# Substitutions in an antibody Fv against a TMhelix containing protein

The target was a TMhelix containing protein from unclassified Caudoviricetes.

Target sequence: MRTLVFITLLLNLTFQPHVVASTLTEDCKVRAETAKVLKMAYDKGLPKSQFLLVYQGSDEWNRSVRDIIHAIYRGDTDNVTASQLYDAVYSICLN

Starting Fv: VH: QVQLKESGPGILQPSQTLSLTCSFSGFSLTSEDVVVSWIRQPSGKGLEWLAHIFGNDDKYYNPSLKSRLKISKDTSNNQVFLKITSVDTADTATYYCVQESKNYWGQGTSVTVSS VL: DIVLTQSPGSLAVSLGQRATISCRASESVNEIRGSILHWYQQKPGQPPKLLIYRISNRASGIPDRFSGSGSRTDFTLTINPVEADDVATYYCQQVSLSTITFGAGTKLEIK

The predicted pose of the binder on its target:
């Protein structure tokens, strides 16, 4: 609970809900898993710019993923695991 | 408004170095969030990615061509450059520069390597 | 590298009918693992134009008669109904951490 609140405040994440309720859990799982994979790659020392290439575009999805990339690479998640980041992103997305 | 325009030699001989310039406006290549790419297309054929450069000067190349490619930029003059060394007839194509984040393409510049 | 195989190479469709273009990837395209698939339209003498990003999302200004679907290795672009303005070559594109690759293209004609 406190770790989730801390991650949420540090990342300053906001999501714009615009999906139908029947697909919300699936969309939030994709977002949370994307964040987990990015965190694992960061922990292995992979360069930021390769991920920024994958998520080019001005749509909400690409902007939100780039926001996560920036937060991870500036060190905002250095005190949490990839699994804890998954849980935080999933919780923010559902709410 | 985003615009990109490619320029190059038109025709060159095998073994020479192909030098291409992308001149752009409507955006700055200064942020790591902004990327310009080079993509080519032989006549009547498909598209092949060559390289891209980010505003923070990070550079990436197509692995099959990496030894022959050099990408660079001049941020103050809004230009990106691509050099391809040791050209041959397989390098004959239309060359495009692309601003990836908003998917703007230049009109392309035709390059012929005559044998 | 992920190889994209498009089929058919060319397609002739009557006005008002459905066109279906296939793109098969040699490896699973998985956004969670940092790879994603897009579709482009290219008319003669013009640069390619983004149609569909992230498998199924229409780019700005693209009419809803264009749709994309698929997962893992099998992806489909559907044009329904086909209009005269749709005469073009269509490319799938994969973007991953290490490479950008394109399919060989599918040429759409009106019969």
């Amino acid at each position: 609970m406190r770790t989730l609140v801390f991650i949420t405040l540090l990342l300053n994440l906001t999501f714009q809900p615009h999906v139908v309720a029947s697909t919300l859990t699936e969309d939030c799982k994709v977002r949370a898993e994307t964040a987990k994979v990015l965190k694992m790659a960061y922990d292995k020392g992979l360069p930021k710019s390769q991920f920024l290439l994958v998520y080019q575009g001005s749509d909400e999805w690409n902007r939100s993923v780039r926001d996560i990339i920036h937060a991870i690479y500036r060190g905002d998640t250095d005190n949490v695991t990839a699994s804890q980041l998954y849980d935080a992103v999933y919780s923010i997305c559902l709410n | 408004q985003v615009q990109l325009k490619e320029s190059g030699p038109g025709i060159l001989q095998p073994s020479q170095t192909l030098s291409l310039t992308c001149s752009f406006s409507g955006f700055s290549l200064t942020s790591e969030d902004v990327v310009v790419s080079w993509i080519r297309q032989p006549s009547g054929k498909g598209l092949e990615w060559l390289a891209h450069i980010f505003g923070n000067d990070d550079k990436y190349y197509n692995p099959s061509l990496k030894s022959r490619l050099k990408i660079s930029k001049d941020t103050s003059n809004n230009q990106v450059f691509l050099k391809i060394t040791s050209v041959d007839t397989a390098d004959t194509a239309t060359y495009y520069c692309v601003q990836e984040s908003k998917n703007y393409w230049g009109q392309g510049t035709s390059v012929t390597v005559s044998s | 590298d992920i190889v994209l195989t498009q089929s058919p190479g060319s397609l002739a469709v009557s006005l008002g009918q459905r066109a279906t273009i296939s793109c098969r990837a040699s490896e699973s395209v998985n956004e969670i693992r940092g790879s994603i698939l897009h579709w482009y339209q290219q008319k003669p003498g013009q640069p390619p134009k983004l149609l569909i990003y992230r498998i199924s999302n229409r780019a700005s200004g693209i009419p809803d008669r264009f749709s994309g679907s698929g997962s893992r290795t099998d992806f489909t672009l559907t044009i329904n109904p086909v209009e005269a303005d749709d005469v073009a070559t269509y490319y799938c594109q994969q973007v991953s951490l290490s490479t950008i690759t394109f399919g060989a293209g599918t040429k759409l004609e009106i019969k």

Every structure and change in binding described here was computed, not measured.

## The CDR1 and CDR3 loops

The first trial, H:Val35 to Tyr with L:Ile32 to Thr, was predicted to leave the antibody less able to bind than the reference (the best design so far, here the start). H: and L: mark the heavy and light chains, each numbered sequentially; target residues carry no prefix. Neither design could be placed reliably on the target, so contacts could not explain the loss.

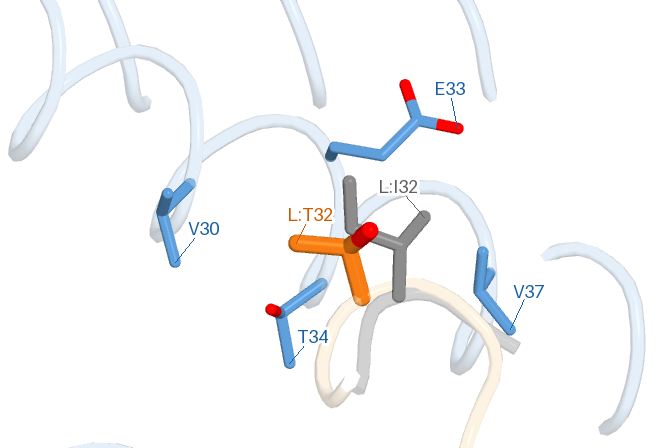
L:Ile32 to Thr near Val30, Glu33, Thr34 and Val37, with the old side chain gray, the new one orange and target residues blue. Throughout, dashed lines are the polar contacts of just the one model drawn; the description keeps to bonds found in a majority of the models.

The variant with H:Glu32 to Tyr and H:Ser101 to Thr was expected to bind less tightly than the reference. It traded a CDR-H1 charge for a ring and added a methyl group in CDR-H3, but its position on the target remained uncertain.

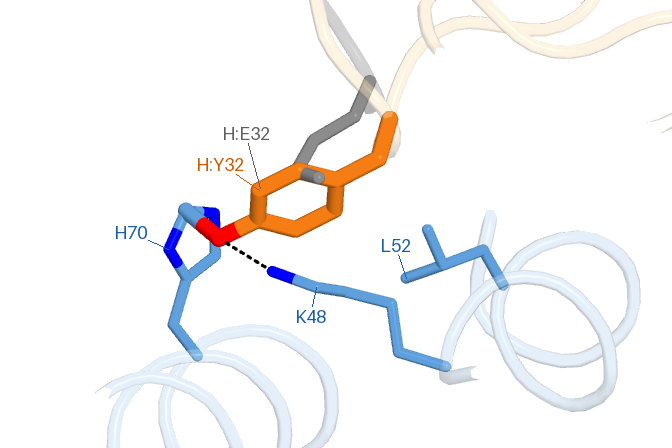
H:Glu32 to Tyr, with the target's Lys48, Leu52 and His70.

The computed outcome of H:Val35 to Tyr with L:Arg33 to Met was a loss of binding. Again there were no dependable contacts. Both pairs containing H:Tyr35 had lost ground, casting suspicion on its bulk without isolating it.

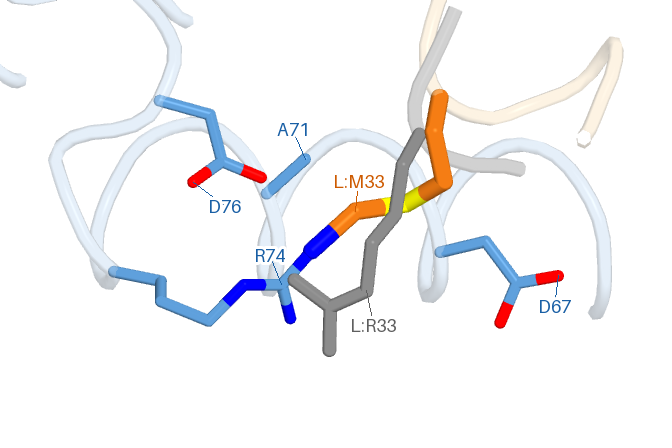
L:Arg33 to Met near Asp67, Ala71, Arg74 and Asp76, with the old binder laid onto the new pose.

Between the reference and a variant with H:Asp33 to Ser and L:Ile100 to Thr, the better predicted binder was the reference. Small hydroxyl side chains replaced an acid and a hydrophobe, with no settled pose to show which mattered.

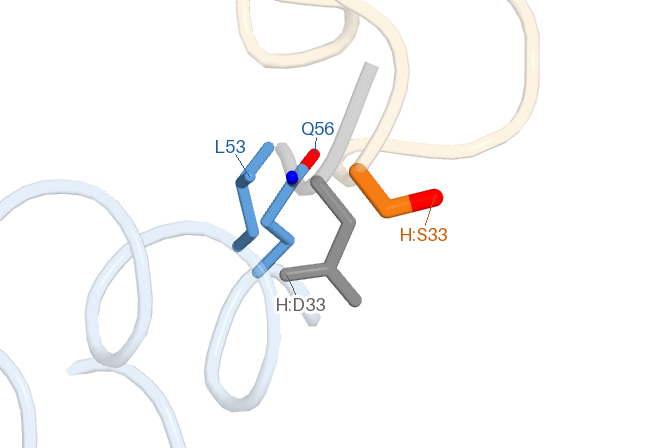
H:Asp33 to Ser near Leu53 and Gln56, with the old binder laid onto the new pose.

H:Glu100 to Gln with H:Lys102 to Glu was modelled as favorable for binding. The antibody now took a well-defined position, in which H:Gln100 grazed Gln56 and H:Glu102 grazed Ser58, both in a target loop. Such light contacts hardly explained the gain, though rearranging the charges of CDR-H3 may have suited a site bearing Arg63 and Arg66. Both substitutions were carried forward in the new reference.

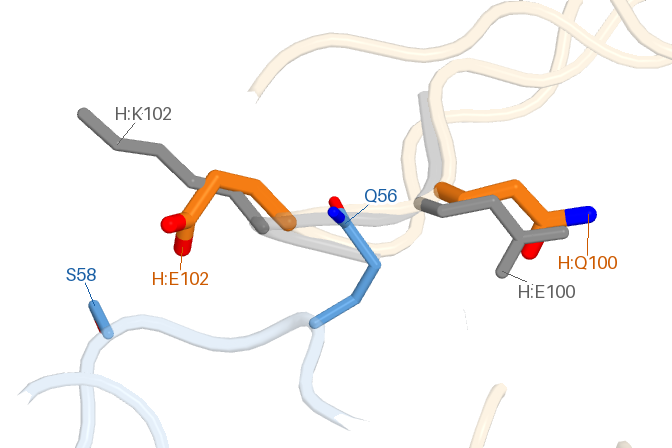
H:Glu100 to Gln and H:Lys102 to Glu, with the target's Gln56 and Ser58.

## Around the target's Lys48 to Trp61 stretch

H:Glu32 to Tyr with H:Phe54 to Leu was predicted to leave the antibody far less able to bind. In the reference, H:Glu32 lay against Lys48, Leu52 and His70 and formed a salt bridge with the lysine, while H:Phe54 in CDR-H2 covered Ser49, Leu52 and Leu53. The variant had no reliable placement, perhaps because it gave up both a charge pair and a broad ring over exposed leucines.

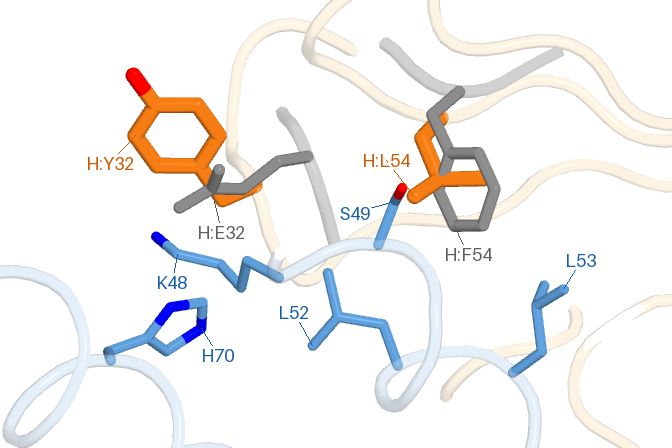
H:Glu32 to Tyr and H:Phe54 to Leu, with Lys48, Ser49, Leu52, Leu53 and His70.

The variant with H:Glu102 to Leu and L:Arg33 to His was expected to bind about as well as the reference, which stayed in place. Leucine brushed Ser58 as glutamate had, and neither residue at L:33 held a lasting contact. Elsewhere, H:Gln100 settled against Gln56 while H:Ser101 lost a hydrogen bond to it, possibly an even exchange.

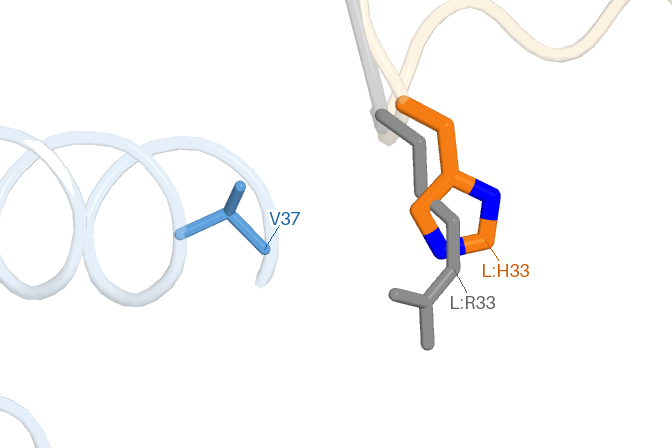
L:Arg33 to His, with the target's Val37.

The computed outcome of H:Glu102 to Lys with L:Ile36 to Val was no real change in binding, and neither was kept. Lysine made no persistent contact, and valine skimmed Val54 as isoleucine had. L:Ile32 gained packing against Val30, while H:Ser101 lost a hydrogen bond to Gln56. In this pose, the charge at H:102 appeared to matter little.

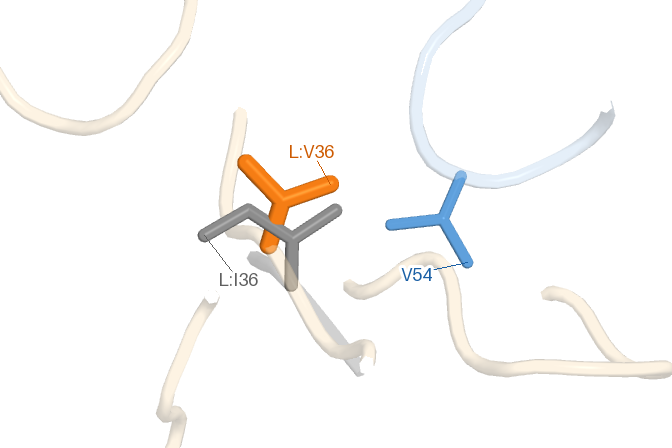
L:Ile36 to Val, with the target's Val54.

Between the reference and a variant with L:Arg54 to Trp and L:Val95 to Ala, the better predicted binder was the reference by far. L:Arg54 in CDR-L2 had rested on Trp61, and L:Val95 in CDR-L3 on Leu53 and Val54. The variant's pose was uncertain. A rigid indole may have fitted poorly where arginine could bend, or alanine may have left a hydrophobic gap.

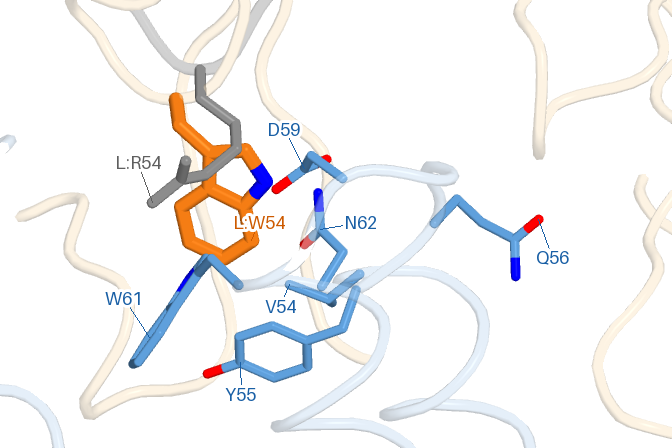
L:Arg54 to Trp, with Val54, Tyr55, Gln56, Asp59, Trp61 and Asn62.

H:Val35 to His with L:Val95 to Tyr was modelled as strongly unfavorable. H:Val35 had sat against Gln56, and L:Val95 against Leu53 and Val54. With rings in place of both valines, no dependable pose remained, suggesting that one or both sites lacked room.

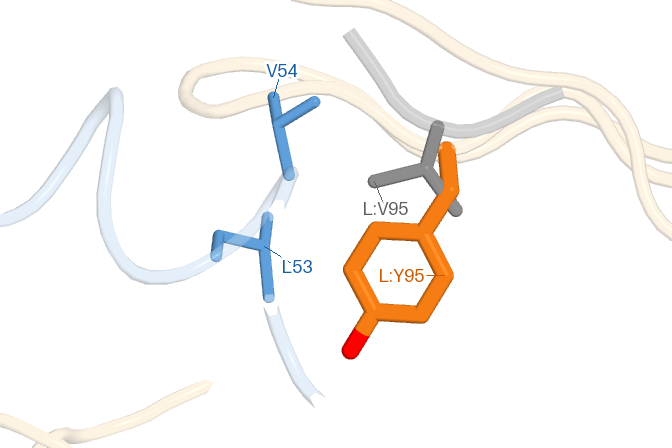
L:Val95 to Tyr near Leu53 and Val54, with the variant laid onto the earlier design's pose.

H:Glu32 to Gln with H:Asp58 to Leu was predicted to leave the antibody much less able to bind. Neutral glutamine could not keep the salt bridge to Lys48, and a leucine side chain could not reproduce the hydrogen bond from H:Asp58 in CDR-H2 to Ser49. Either might have mattered, but the variant could not be positioned well enough to tell.

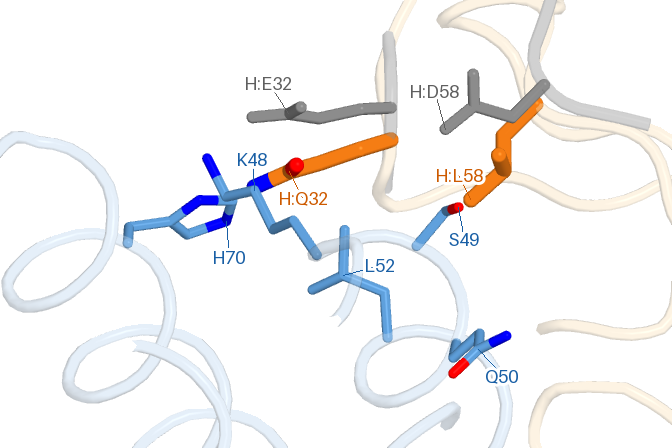
H:Glu32 to Gln and H:Asp58 to Leu near Lys48, Ser49, Gln50, Leu52 and His70, with the variant laid onto the earlier design's pose.

## CDR-H3 and the Leu52 to Gly57 surface

The variant with H:Glu32 to Leu and H:Ser101 to Leu was expected to bind far more tightly than the reference. H:Ser101 had hydrogen bonded to Gln56. In a shifted pose, H:Leu101 nestled against Leu52, Leu53 and Arg66, with a backbone-to-backbone hydrogen bond to Gly57 and another backbone hydrogen bond to Arg66. H:Leu32 gave up the Lys48 salt bridge and only brushed its former neighbors.

Elsewhere, H:Asp33 gained packing against Arg66 and H:Glu102 against Ser58, and H:Gln100 gained a hydrogen bond to Gln56. The hydrogen bonds from the H:Asp33 backbone to Gln56 and from H:Asp58 to Ser49 disappeared, as did the contact of H:Phe54 with Leu53. Burying leucine against leucines plausibly outweighed these losses, although the two substitutions were not separated. Both entered the new reference.

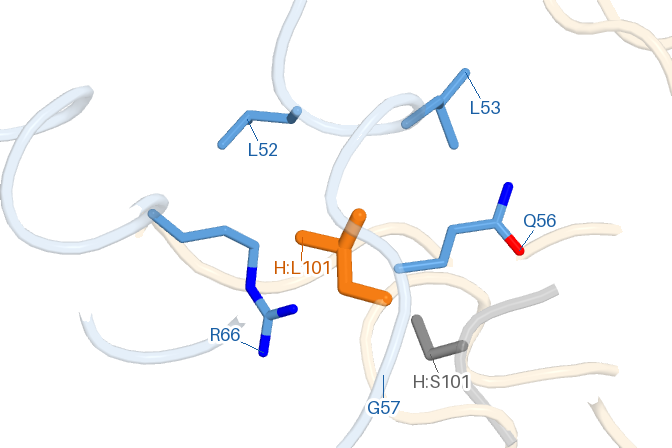
H:Ser101 to Leu, with Leu52, Leu53, Gln56, Gly57 and Arg66.

The computed outcome of H:Leu101 to Ser with L:Leu97 to Phe was a large loss of binding. Serine made backbone hydrogen bonds with Gln56 and Gly57 but lacked leucine's packing. The pose shifted, undoing the recent gains at H:Asp33, H:Gln100 and H:Glu102. L:Phe97 lay against Gln50 and Phe51, where leucine had only grazed Gln50, while H:Leu32 met Lys48 and H:Asp58 regained Ser49. These additions did not compensate, supporting the inference that hydrophobic bulk at H:101 mattered.

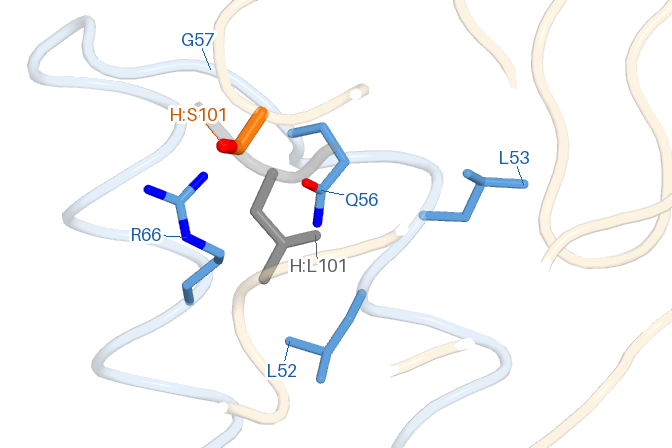
H:Leu101 to Ser, with Leu52, Leu53, Gln56, Gly57 and Arg66.

## CDR-L3 and CDR-H2 around Ser49

Between the reference and a variant with L:Val95 to Pro and L:Ser98 to Asp, the better predicted binder was the reference. Proline preserved the contact with Leu53. L:Ser98, however, had touched Ser49 and hydrogen bonded to both it and the Gln50 backbone, whereas aspartate held no stable contact, perhaps because a carboxylate is larger than a hydroxyl and cannot donate a hydrogen bond. H:His52 also left Leu53. New contacts from L:Ile32 to Ala41 and L:Arg54 to Asn62 did not make up the difference.

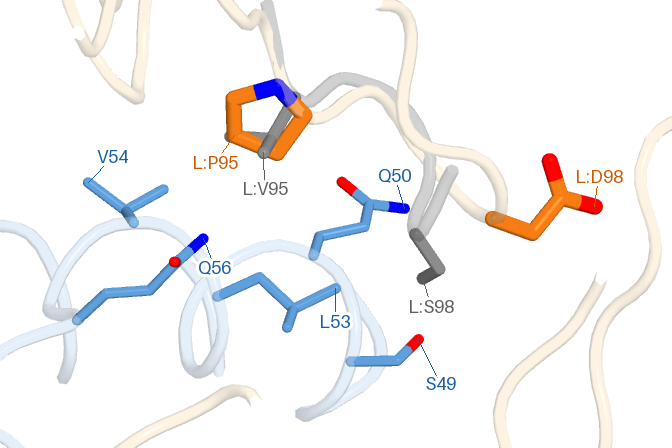
L:Ser98 to Asp and L:Val95 to Pro, with Ser49, Gln50, Leu53, Val54 and Gln56.

H:Phe54 to Met with H:Tyr60 to Gln was modelled as unfavorable. Methionine still reached Ser49 and Leu52, and glutamine kept the hydrogen bond to Ser49 but not tyrosine's packing there. Packing also lapsed between H:His52 and Leu53, L:Arg54 and Trp61, and L:Ser98 and Ser49. The two rigid rings may have supported a closer fit than flexible chains could.

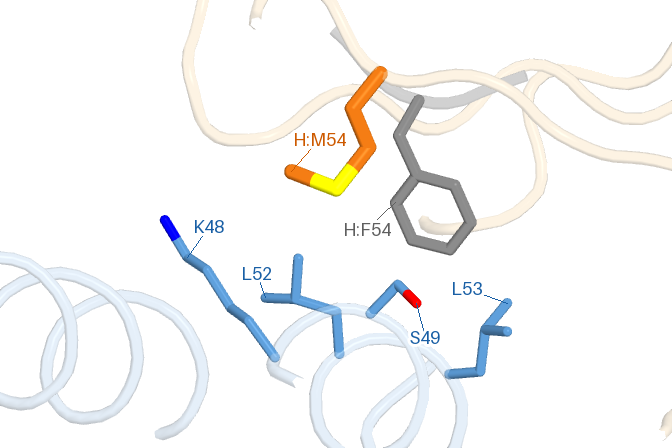
H:Phe54 to Met, with Lys48, Ser49, Leu52 and Leu53.

## CDR-H3 beside Arg63 and Arg66

H:Leu101 to Asn with H:Glu102 to Asp was predicted to leave the antibody far less able to bind. In this reference, H:Glu102 rested on Ser58 and formed salt bridges with Arg63 and Arg66. Aspartate kept the charge with less reach, while asparagine put a polar amide where leucine had met Leu52 and Leu53. Either could explain why no well-defined pose survived.

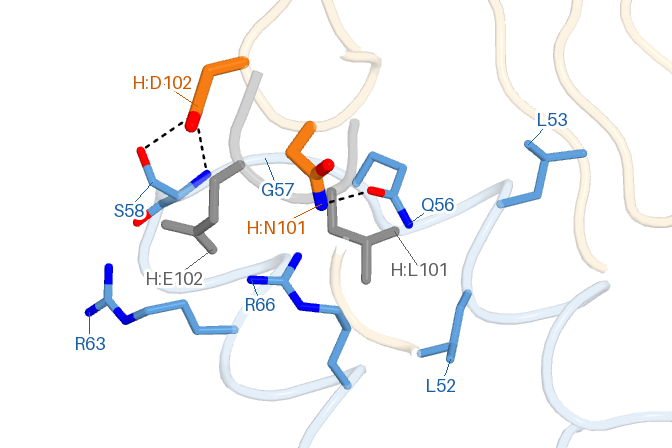
H:Leu101 to Asn and H:Glu102 to Asp, with Leu52, Leu53, Gln56, Gly57, Ser58, Arg63 and Arg66.

The variant with H:Leu101 to Ser and H:Glu102 to Lys was expected to bind much less tightly than the reference. It could not be placed reliably. Serine removed the hydrophobic side chain, and lysine would have faced two arginines. Lysine had been tolerated before those salt bridges formed, so any cost probably depended on the pose, and losing H:Leu101 might alone have been enough.

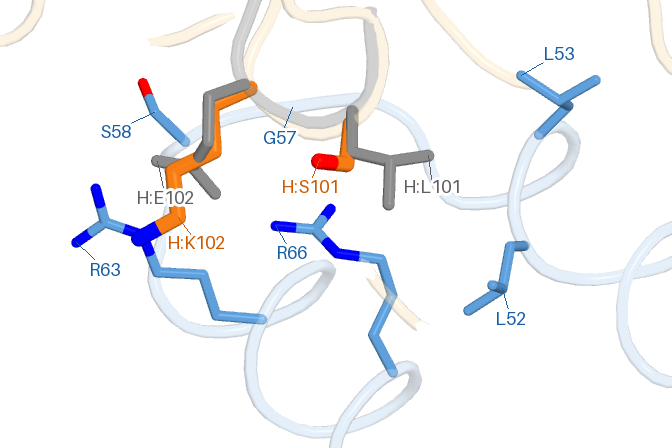
H:Leu101 to Ser and H:Glu102 to Lys near Leu52, Leu53, Gly57, Ser58, Arg63 and Arg66, with the variant laid onto the earlier design's pose.

## The whole interface

The best design carried H:Glu32 to Leu, H:Glu100 to Gln, H:Ser101 to Leu and H:Lys102 to Glu, with the light chain unchanged. It was predicted to bind far better than the start, through a confidently modelled interface.

Final Fv: VH: QVQLKESGPGILQPSQTLSLTCSFSGFSLTSLDVVVSWIRQPSGKGLEWLAHIFGNDDKYYNPSLKSRLKISKDTSNNQVFLKITSVDTADTATYYCVQQLENYWGQGTSVTVSS VL: DIVLTQSPGSLAVSLGQRATISCRASESVNEIRGSILHWYQQKPGQPPKLLIYRISNRASGIPDRFSGSGSRTDFTLTINPVEADDVATYYCQQVSLSTITFGAGTKLEIK

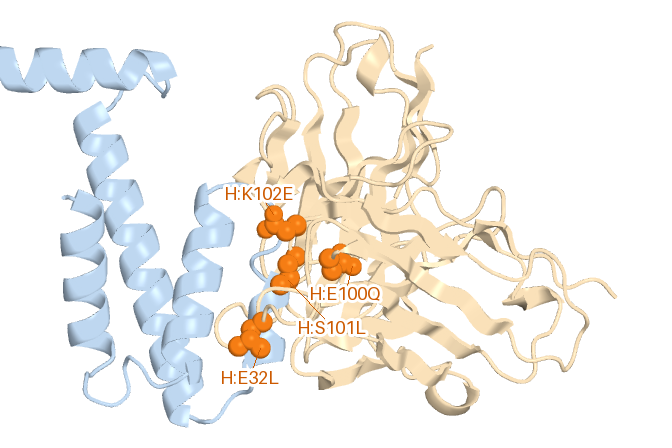
The final complex, with the target pale blue, the binder pale orange and side chains that differ from the start as orange spheres.

The predictions favored hydrophobic cover for Leu52, Leu53 and Val54: leucine at H:101, an aromatic ring at H:54 and a compact valine at L:95, supported by H:His52, L:Ile36, L:His38 and L:Ile100. Around that patch they favored neutral hydrogen-bonding partners, with H:Tyr60 and L:Ser98 at Ser49, and H:Gln100, L:Tyr40 and L:Gln93 at Gln56. Acids met the arginines, H:Glu102 pairing with Arg63 and Arg66 and H:Asp33 with Arg66, while L:Tyr53 and L:Arg54 lay against Trp61. The salt bridge to Lys48 appeared dispensable once H:Leu101 was present.

Because substitutions came in pairs, each single-position preference remained an inference. Within that limit, the predictions favored avoiding small polar residues at H:101, rings at H:35, much smaller or larger residues at L:95, tryptophan at L:54, an acid at L:98, and flexible replacements for the aromatics at H:54 and H:60.